The binder covered a largely helical surface of a bacterial HPt domain-containing protein, running from the N-terminus along the first helix and across to neighbouring helices. Methionines, phenylalanines and other nonpolar residues lined this surface, with charged side chains around its rim. All structures and binding effects described here were computed, not measured, and may be mistaken.

Target sequence: MEFSKEDMMEIMAVFKAESAENLAVLTDKMKEIEKNPTNPAAIELLHRTSHSMKGAARMLGLTPIEEIGRLLEDGFKAAKEGRPVLNANTIAIINEAVHSVGMLIEKLSTEGTMDGIDITAIQKKLEQFK

Starting sequence of the 80-residue minibinder: MIFDDDDEEIEGFFKSMNPEALEMLEDLYEVLLKRVSGSYGGDEDEISSSGRSEILKTVVHIVFKFFQDDDDDDEEEEER

Backbone model:
């Protein structure tokens, strides 16, 4: 069975809405972490949202976003387990990573490619966020 | 004569999609449409445009969750 063009547009709209919601949650909860880096409800939601973002990126074949999502998920899992991985330095790195995901999605949406945005530097920085 | 860039975005989006995910979307959508049609006597014309949209949303979320869970179920924490 082939999807109609209208069905394809709706499938894409669902994924764009999911992606926007995930980014909004990450951005909003990082503001709470900046004020209270040990807030367990915020850490739990950040972990689950990173996991969801990784899964969506994998489904879509968006390898750069999947990798950022994996690194964020790993770090928030460590924070959830009580490791002191959230500090001023790692918070700045996380916010940069979230912004990079937003830029990747925007570029894909407007240009049909993620070329021109190199995530190597942010991937390396995210290794500090265990 | 302003063209919408939606056609290029759709092509890029579906071109990058995991082929297994696309197959699952197609198969699951077909199954759910037939099941809903069977409940109403098998006439697909009785499914409204908004009803089709809800089925599509449901299918997308099921496949999304499958890719989420399939990756994580390879780790020991969930099946001990």
């Amino acid at each position: 069975m082939e999807f109609s063009k209208e069905d394809m547009m709706e499938i894409m709209a669902v994924f764009k809405a999911e992606s926007a919601e995930n980014l909004a949650v990450l951005t909003d909860k990082m503001k709470e972490i900046e004020k209270n880096p040990t807030n367990p409800a915020a850490i739990e939601l950040l972990h689950r949202t990173s996991h969801s973002m990784k899964g969506a990126a994998r489904m879509l074949g968006l390898t750069p976003i999947e990798e950022i999502g994996r690194l964020l998920e790993d770090g928030f899992k460590a924070a959830k387990e009580g490791r002191p991985v959230l500090n001023a330095n790692t918070i700045a790195i996380i916010n940069e990573a979230v912004h990079s995901v937003g830029m990747l999605i925007e570029k894909l949406s407007t240009e049909g490619t993620m070329d021109g945005i190199d995530i190597t530097a942010i991937q390396k920085k995210l290794e500090q966020f265990k | 004569m302003i063209f919408d860039d939606d056609d290029e975005e759709i092509e890029g989006f579906f071109k990058s999609m995991n082929p297994e995910a696309l197959e699952m979307l197609e198969d699951l959508y077909e199954v759910l449409l037939k099941r809903v049609s069977g409940s109403y006597g098998g006439d697909e014309d009785e499914i409204s445009s908004s009803g089709r949209s809800e089925i599509l949303k449901t299918v997308v979320h099921i496949v999304f969750k499958f890719f989420q869970d399939d990756d994580d179920d390879d780790e020991e924490e969930e099946e001990r």

In the starting model, Ile10, Phe13 and Phe14 of binder helix 1 lay against the target's Met8, Met12 and nearby residues. The following binder loop formed backbone hydrogen bonds with target Met59 and Leu60, helix 2 covered target Phe3, and helix 3 stretched from target Asp7 to Arg58. Each round made replacements in the binder and compared the variant with the baseline, the best design up to that point, initially the starting sequence.

In round 1, the Glu9Ile + Ile10Gly + Ser16Gln + Ser53Lys variant was predicted to associate about as readily as the baseline. Ile9 gave up a salt bridge to target Lys16 but reached Glu111 and Gly112, while Gly10 lost most of the packing against the target's first helix. Gln16 and Lys53 exchanged hydrogen bonds for glancing contacts. The contacts did not explain why these losses cost so little, and the baseline was retained.

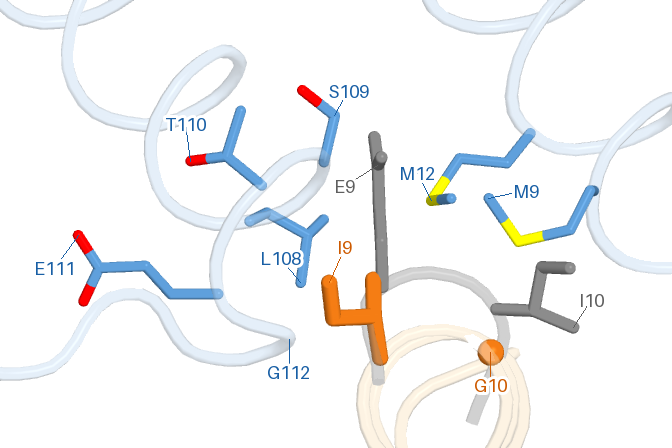
Glu9Ile + Ile10Gly near target Met9, Met12, Glu111 and Gly112, with old side chains in gray, new ones in orange and target residues in blue. Here and below, any dashes link polar atoms that lie close in one sampled model; the text counts only contacts that most of the models share.

With Ala21Val in round 2, predicted binding weakened. Ala21, in helix 2, had rested against target Met59, and the variant could not be placed reliably on the target. A branched side chain may have crowded this spot or suited the helix less well. Ala21 was kept.

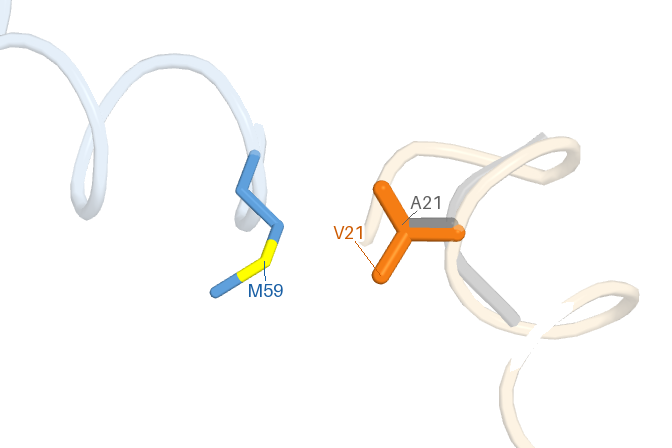
Ala21Val beside target Met59.

Against the baseline, the Leu56Arg + Phe67Trp variant of round 3 lost heavily on predicted affinity and was discarded. In helix 3, Leu56 had packed against target Asp7, Glu10 and Ile11, and Phe67 against Arg58 and Met59. No dependable bound structure emerged. Either a charge beside Ile11 or a bulkier ring could have been responsible.

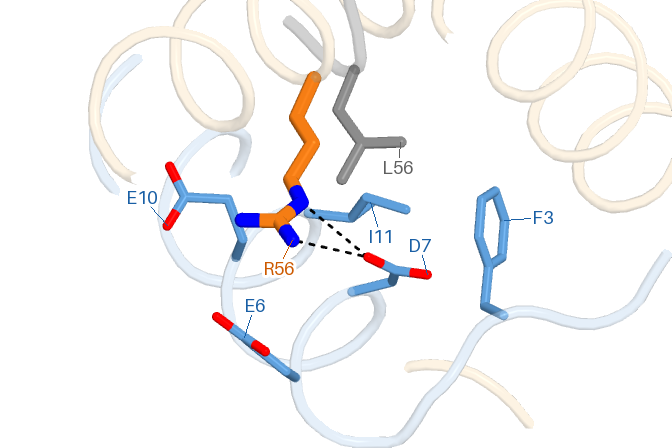
Leu56Arg with target Phe3, Asp7, Glu10 and Ile11.

The Ser16Leu variant of round 4 was essentially no different from the baseline in modelled binding. This loop position traded a hydrogen bond to the backbone of target Leu60 for nonpolar contact with Leu62. The two interactions may have been of similar value, and Ser16 remained.

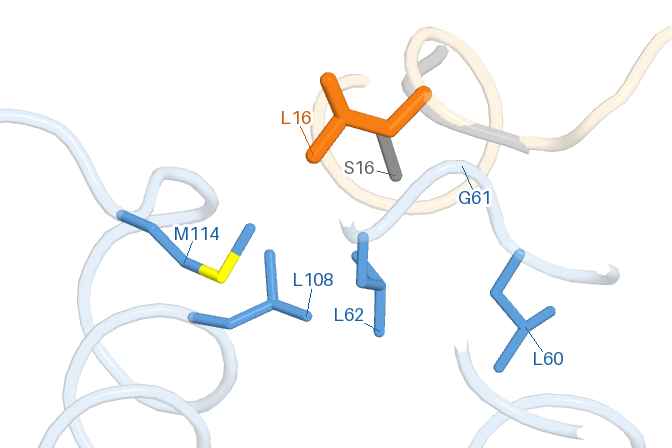
Ser16Leu near target Leu60, Gly61 and Leu62.

In round 5, Phe14Met gave a variant expected to associate about as readily as the baseline, and it was not adopted. Phe14 had touched target Met8 and Ile11, whereas methionine reached only Met8. The binder's Phe13 picked up Ile11 and its Tyr29 met target Met1, possibly making up the difference.

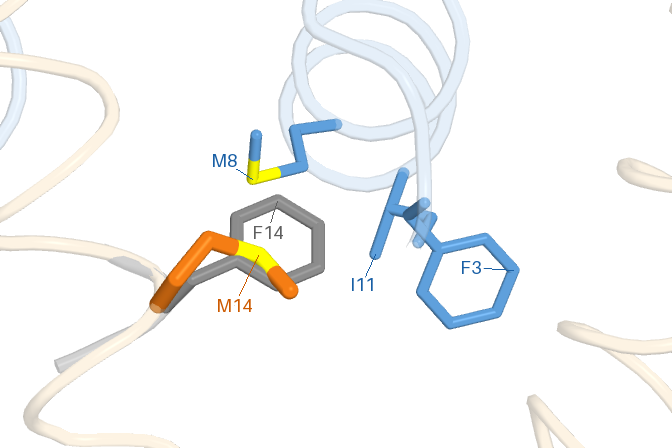
Phe14Met with target Phe3, Met8 and Ile11.

With Phe64Leu in round 6, computed binding improved. In helix 3, the phenylalanine had packed against target Ala56, and leucine touched both Ala56 and Met59. The binder's Gln68 gained a hydrogen bond to the backbone of target Ser52 and contact with Gly55, although His61 lost its hydrogen bond to target Glu18. The smaller, more flexible side chain probably let the helix settle better against this patch. The variant became the baseline.

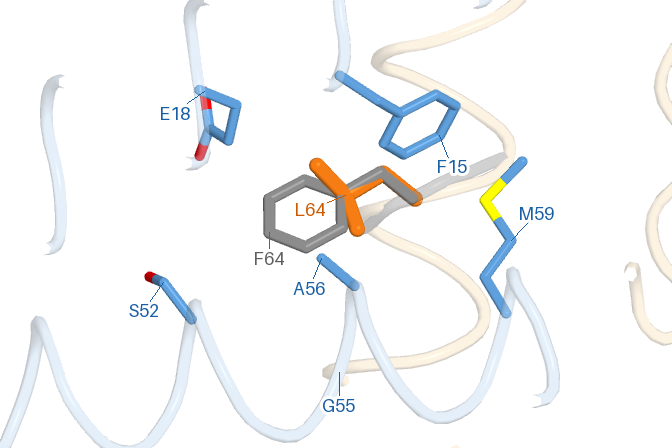
Phe64Leu among target Phe15, Gly55, Ala56 and Met59.

Against this baseline, the Glu79Ser variant of round 7 roughly tied on predicted affinity. Neither residue made lasting contact with the target from the binder's tail, consistent with the lack of effect. A new contact between binder Leu33 and target Met1 brought no evident benefit, and Glu79 stayed.

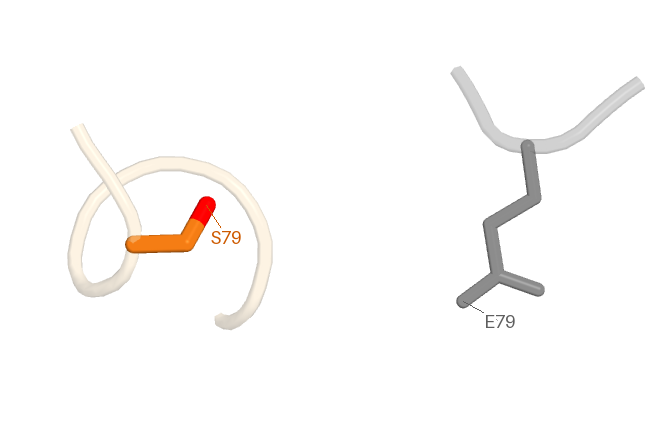
Glu79Ser, with the old binder laid onto the new pose and no target residue close enough to draw.

The Phe14Glu variant of round 8 was modelled as neither a stronger nor a weaker binder than the baseline. Glutamate kept contact with target Met8 but not Ile11 or Met12, and the binder's Phe13 and Val60 both lost target Phe15. Tolerance of methionine and glutamate alike suggested that position 14 did not require a ring, despite its nonpolar neighbours. The baseline was unchanged.

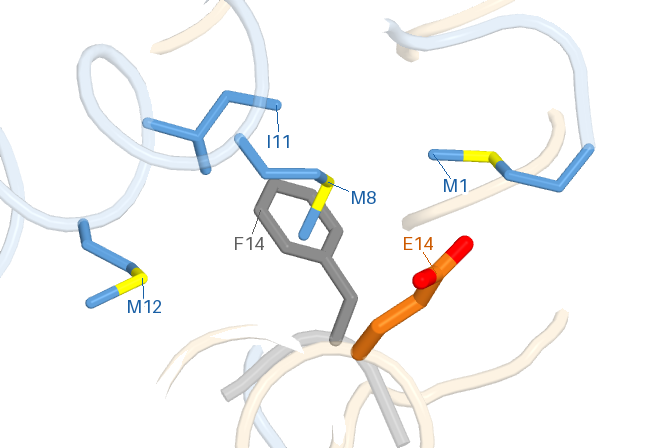
Phe14Glu near target Met8, Ile11 and Met12.

In round 9, the Ala21Gly + Gln68Ala variant was predicted to associate much as the baseline did. Gly21 only grazed target Met59. Ala68 lost the hydrogen bond to target Ser52, but still touched that residue and bonded to His51 through its own backbone. Elsewhere, binder His61 regained target Glu18 while Leu64 lost Met59. Opposing effects may have cancelled, and neither replacement was kept.

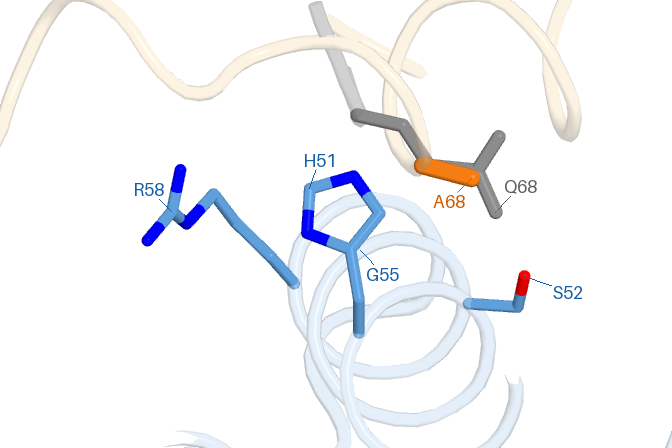
Gln68Ala with target His51, Ser52, Gly55 and Arg58.

With Ser53Arg in round 10, expected binding held steady. Ser53, in helix 3, had hydrogen-bonded to target Glu10, and arginine lay against the same residue without forming a salt bridge. One modest contact seemed to have substituted for another, and the baseline stood.

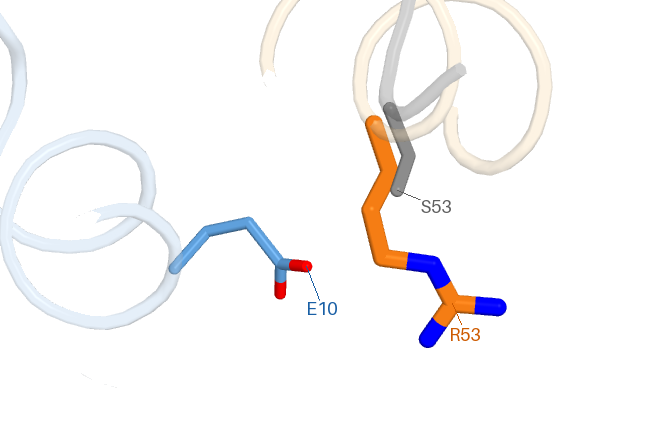
Ser53Arg beside target Glu10.

Against the baseline, the Ser16Ile + His61Glu variant of round 11 lost on computed affinity and was set aside. Ile16 exchanged the hydrogen bond to target Leu60 for packing against Leu62 and Leu108. His61 had lightly touched target Val14 and Glu18, whereas Glu61 made no persistent contact. Since leucine had been tolerated at position 16, repulsion from Glu18 was a plausible cause, though isoleucine's branching could also have strained the loop.

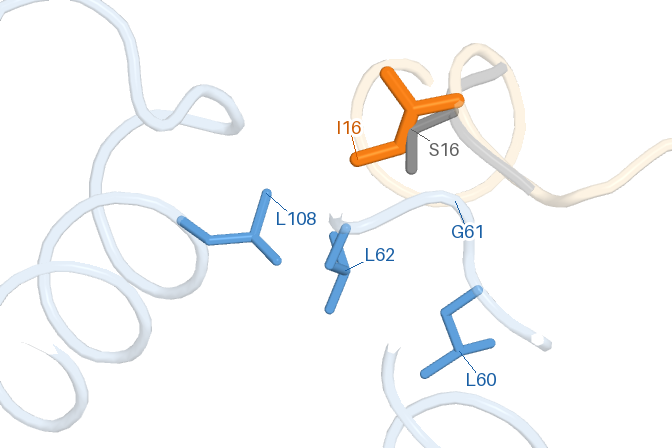
Ser16Ile near target Leu60, Leu62 and Leu108.

The Glu8Asn + Tyr29Trp + Leu56Phe + Leu64Arg variant of round 12 was predicted to be a much weaker binder than the baseline, and its bound arrangement was uncertain. Glu8 had lain outside the interface, but Tyr29 had covered target Phe3 and Asp7, Leu56 had met Asp7, Glu10 and Ile11, and Leu64 had touched Ala56 and Met59. Larger rings or a charge on that last nonpolar patch could each have disrupted the fit. All were dropped.

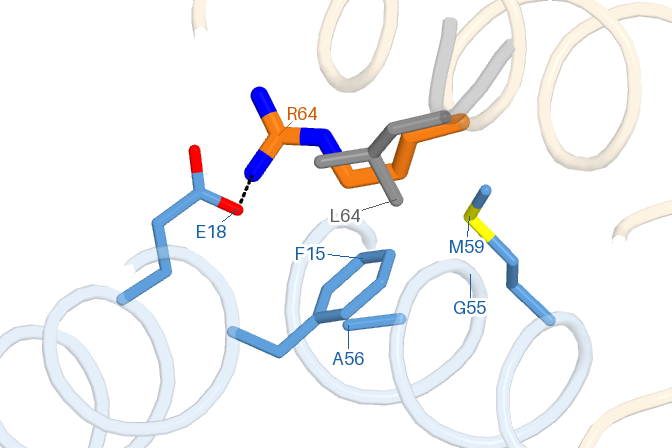
Leu64Arg among target Phe15, Glu18, Ala56 and Met59.

In round 13, the Val60Thr + Phe67Tyr variant was predicted to associate more readily than the baseline. Thr60 kept valine's contacts with target Ile11 and Val14 but not Phe15, and Tyr67 added Gly55 to the existing contacts with Arg58 and Met59. The binder's Phe13 shifted from target Leu60 toward Lys16 and Leu108. Both replacements introduced a hydroxyl with little change in shape, which may have suited partly exposed sites, although neither showed a new hydrogen bond to the target. Their contributions were not separated, and both entered the baseline.

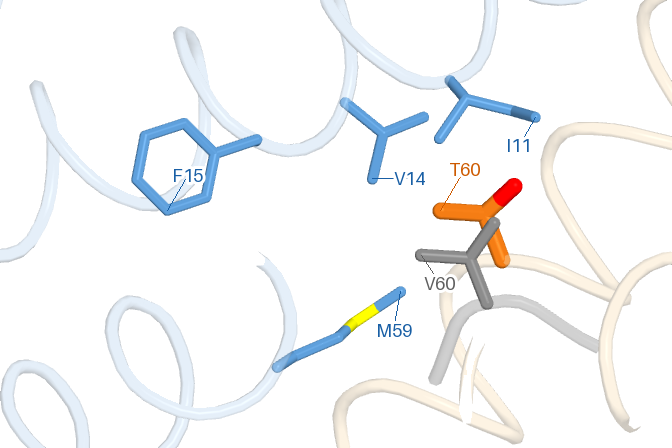
Val60Thr with target Ile11, Val14, Phe15 and Met59.

With Ala21Gly alone in round 14, modelled binding weakened sharply, so alanine was retained. Gly21 scarcely reached target Met59, and the binder's Glu9 lost its salt bridge to target Lys16 and its contacts with Met12 and Ser109. Glycine may have loosened helix 2 and shifted the preceding segment. Any such cost depended on context, however, since glycine had been tolerated alongside Gln68Ala on an earlier baseline.

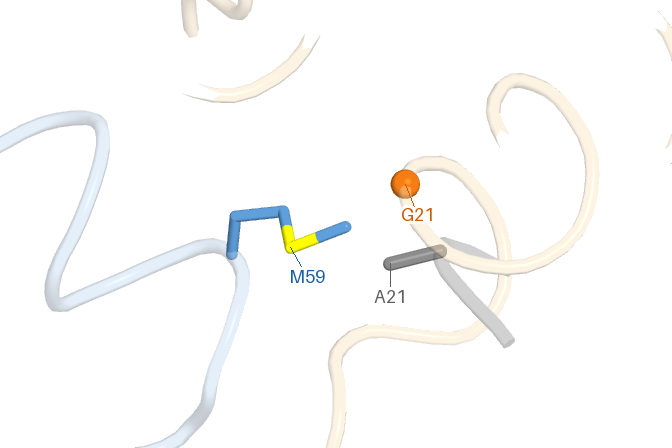
Ala21Gly beside target Met59.

Against the baseline, the Ser53Arg + Lys57Ile + Lys65Ala + Glu75Leu variant of round 15 won on predicted affinity, and all four replacements were carried forward. Arg53 now formed salt bridges with target Glu6 and Glu10, while Ile57 gave up lysine's bridge to Glu10 and kept contact with Val14. Positions 65 and 75 stayed clear of the target, and binder Asp71 lost target His51 and Lys54. Ser53Arg alone had been neutral, so removing Lys57 may have freed Glu10 for the arginine, but no single replacement could be credited.

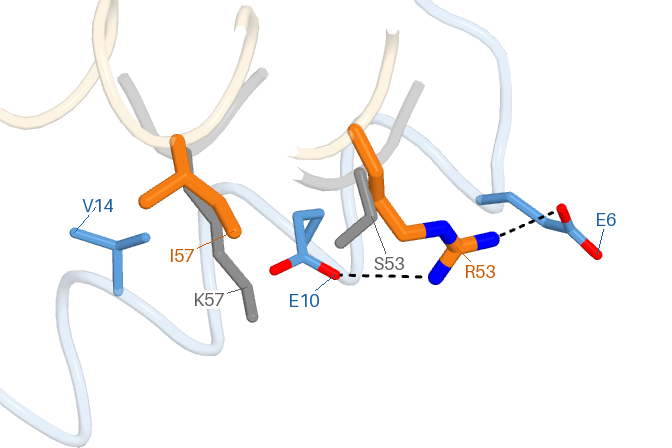
Lys57Ile + Ser53Arg with target Glu6, Glu10 and Val14.

The Glu26Lys + Glu79Ser variant of round 16 was indistinguishable from the baseline in expected binding and was not retained. In helix 2, Lys26 packed against target Met1 and Phe3 just as glutamate had, suggesting that the side chain's hydrocarbon portion mattered more than its charge. Position 79 again lay away from the target.

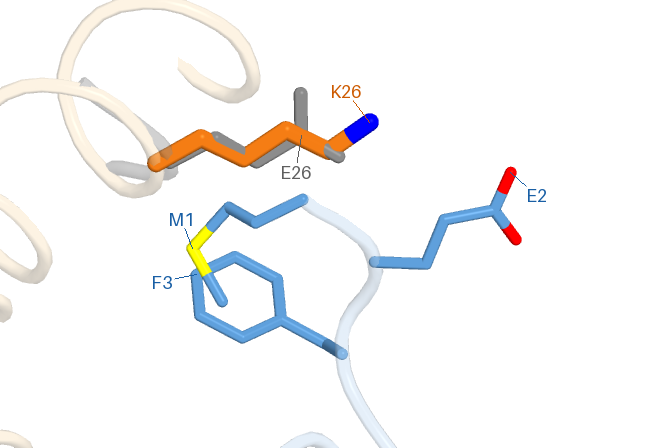
Glu26Lys near target Met1, Glu2 and Phe3.

In round 17, the Glu9Asn + Glu30Ala + Leu64Phe + Glu77Asp variant was predicted to associate far less readily than the baseline and was rejected. Asn9 touched target Gly112 in place of Met12, Ser109 and the salt bridge to Lys16. Ala30 withdrew almost entirely from target Met1, and position 77 remained out of contact. Phe64 added target Val14 and Phe15, yet binder Phe13 lost Phe15 and Lys16. The restored ring may have displaced its neighbours, in keeping with round 6, but its effect was not isolated.

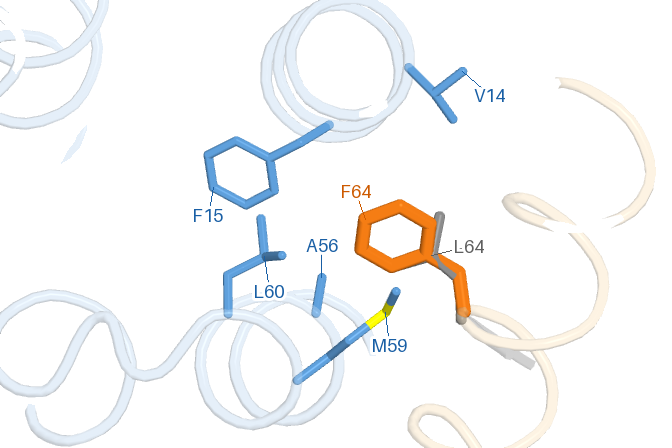
Leu64Phe among target Val14, Phe15, Ala56 and Met59.

With Ala21Gly + Tyr40Lys in round 18, computed binding weakened greatly, and the baseline was kept. Position 21 only brushed target Met59 before and after, and position 40 made no stable contact. In helix 1, Asp6, Glu9 and Phe14 lost target Met9, Ser109 and Met12, respectively. The resemblance to round 14 pointed to an indirect effect of glycine, although Lys40 could have contributed.

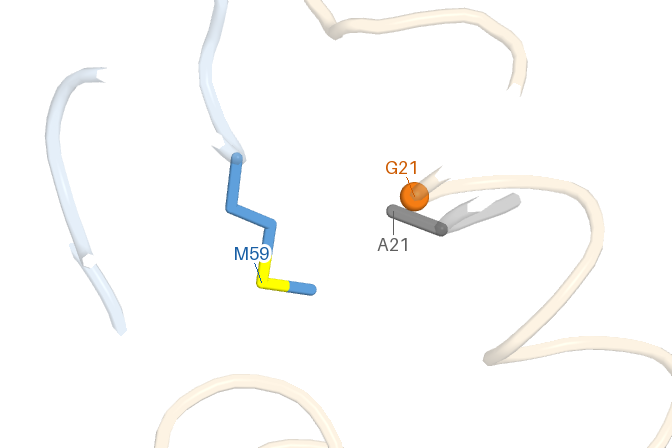
Ala21Gly next to target Met59.

Against the baseline, the Glu26Lys variant of round 19 approximately tied on predicted affinity. Packing against target Met1 and Phe3 persisted, and binder Phe14 lost target Leu60 without apparent cost. Charge at position 26 again seemed unimportant, and glutamate remained.

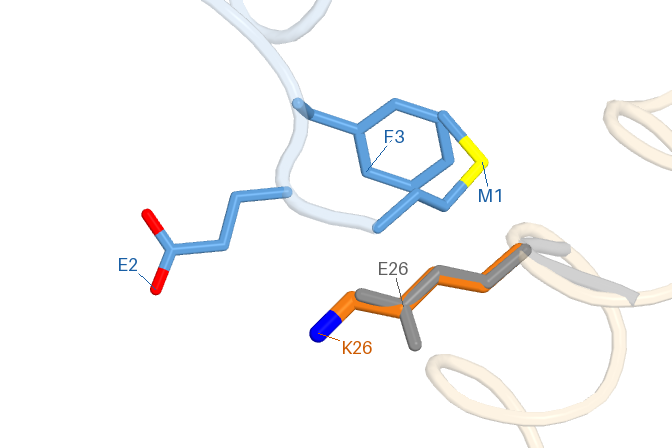
Glu26Lys with target Met1, Glu2 and Phe3.

The best design overall came from round 15 and carried Ser53Arg + Lys57Ile + Val60Thr + Phe64Leu + Lys65Ala + Phe67Tyr + Glu75Leu. It was predicted to bind far better than the starting design, with a confidently modelled interface.

Final sequence: MIFDDDDEEIEGFFKSMNPEALEMLEDLYEVLLKRVSGSYGGDEDEISSSGRREILITVTHIVLAFYQDDDDDDLEEEER

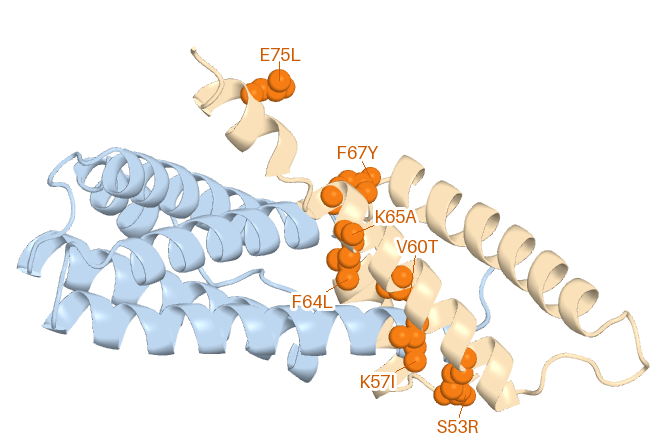
The whole final complex, with the target in pale blue, the binder in pale orange and side chains that differ from the start as orange spheres.

Taken together, the predictions favored a binder whose helix 3 fitted closely against the target. Leucine was preferred to phenylalanine at binder position 64, over target Ala56 and Met59. Thr60 against target Ile11 and Val14 was favored jointly with Tyr67 against Gly55, Arg58 and Met59. So was a set of replacements placing Arg53 at the acidic Glu6 and Glu10, with nonpolar Ile57 over Val14. The rest of the modelled interface relied on binder Ile10 and Phe13 against the target's first helix, the backbone of Met17 and Asn18 bonding to target Leu60 and Met59, and Leu22, Leu25 and Tyr29 covering target Phe3. Binder positions 14, 16, 26 and 79 tolerated the replacements made there singly.

The predictions favored keeping alanine at binder position 21, where valine was harmful and glycine was costly in most settings. Less certainly, because these were tested only in combinations, they argued against arginine or phenylalanine in place of Leu56, arginine at 64, tryptophan at 29 or 67, and glutamate at 61 near target Glu18.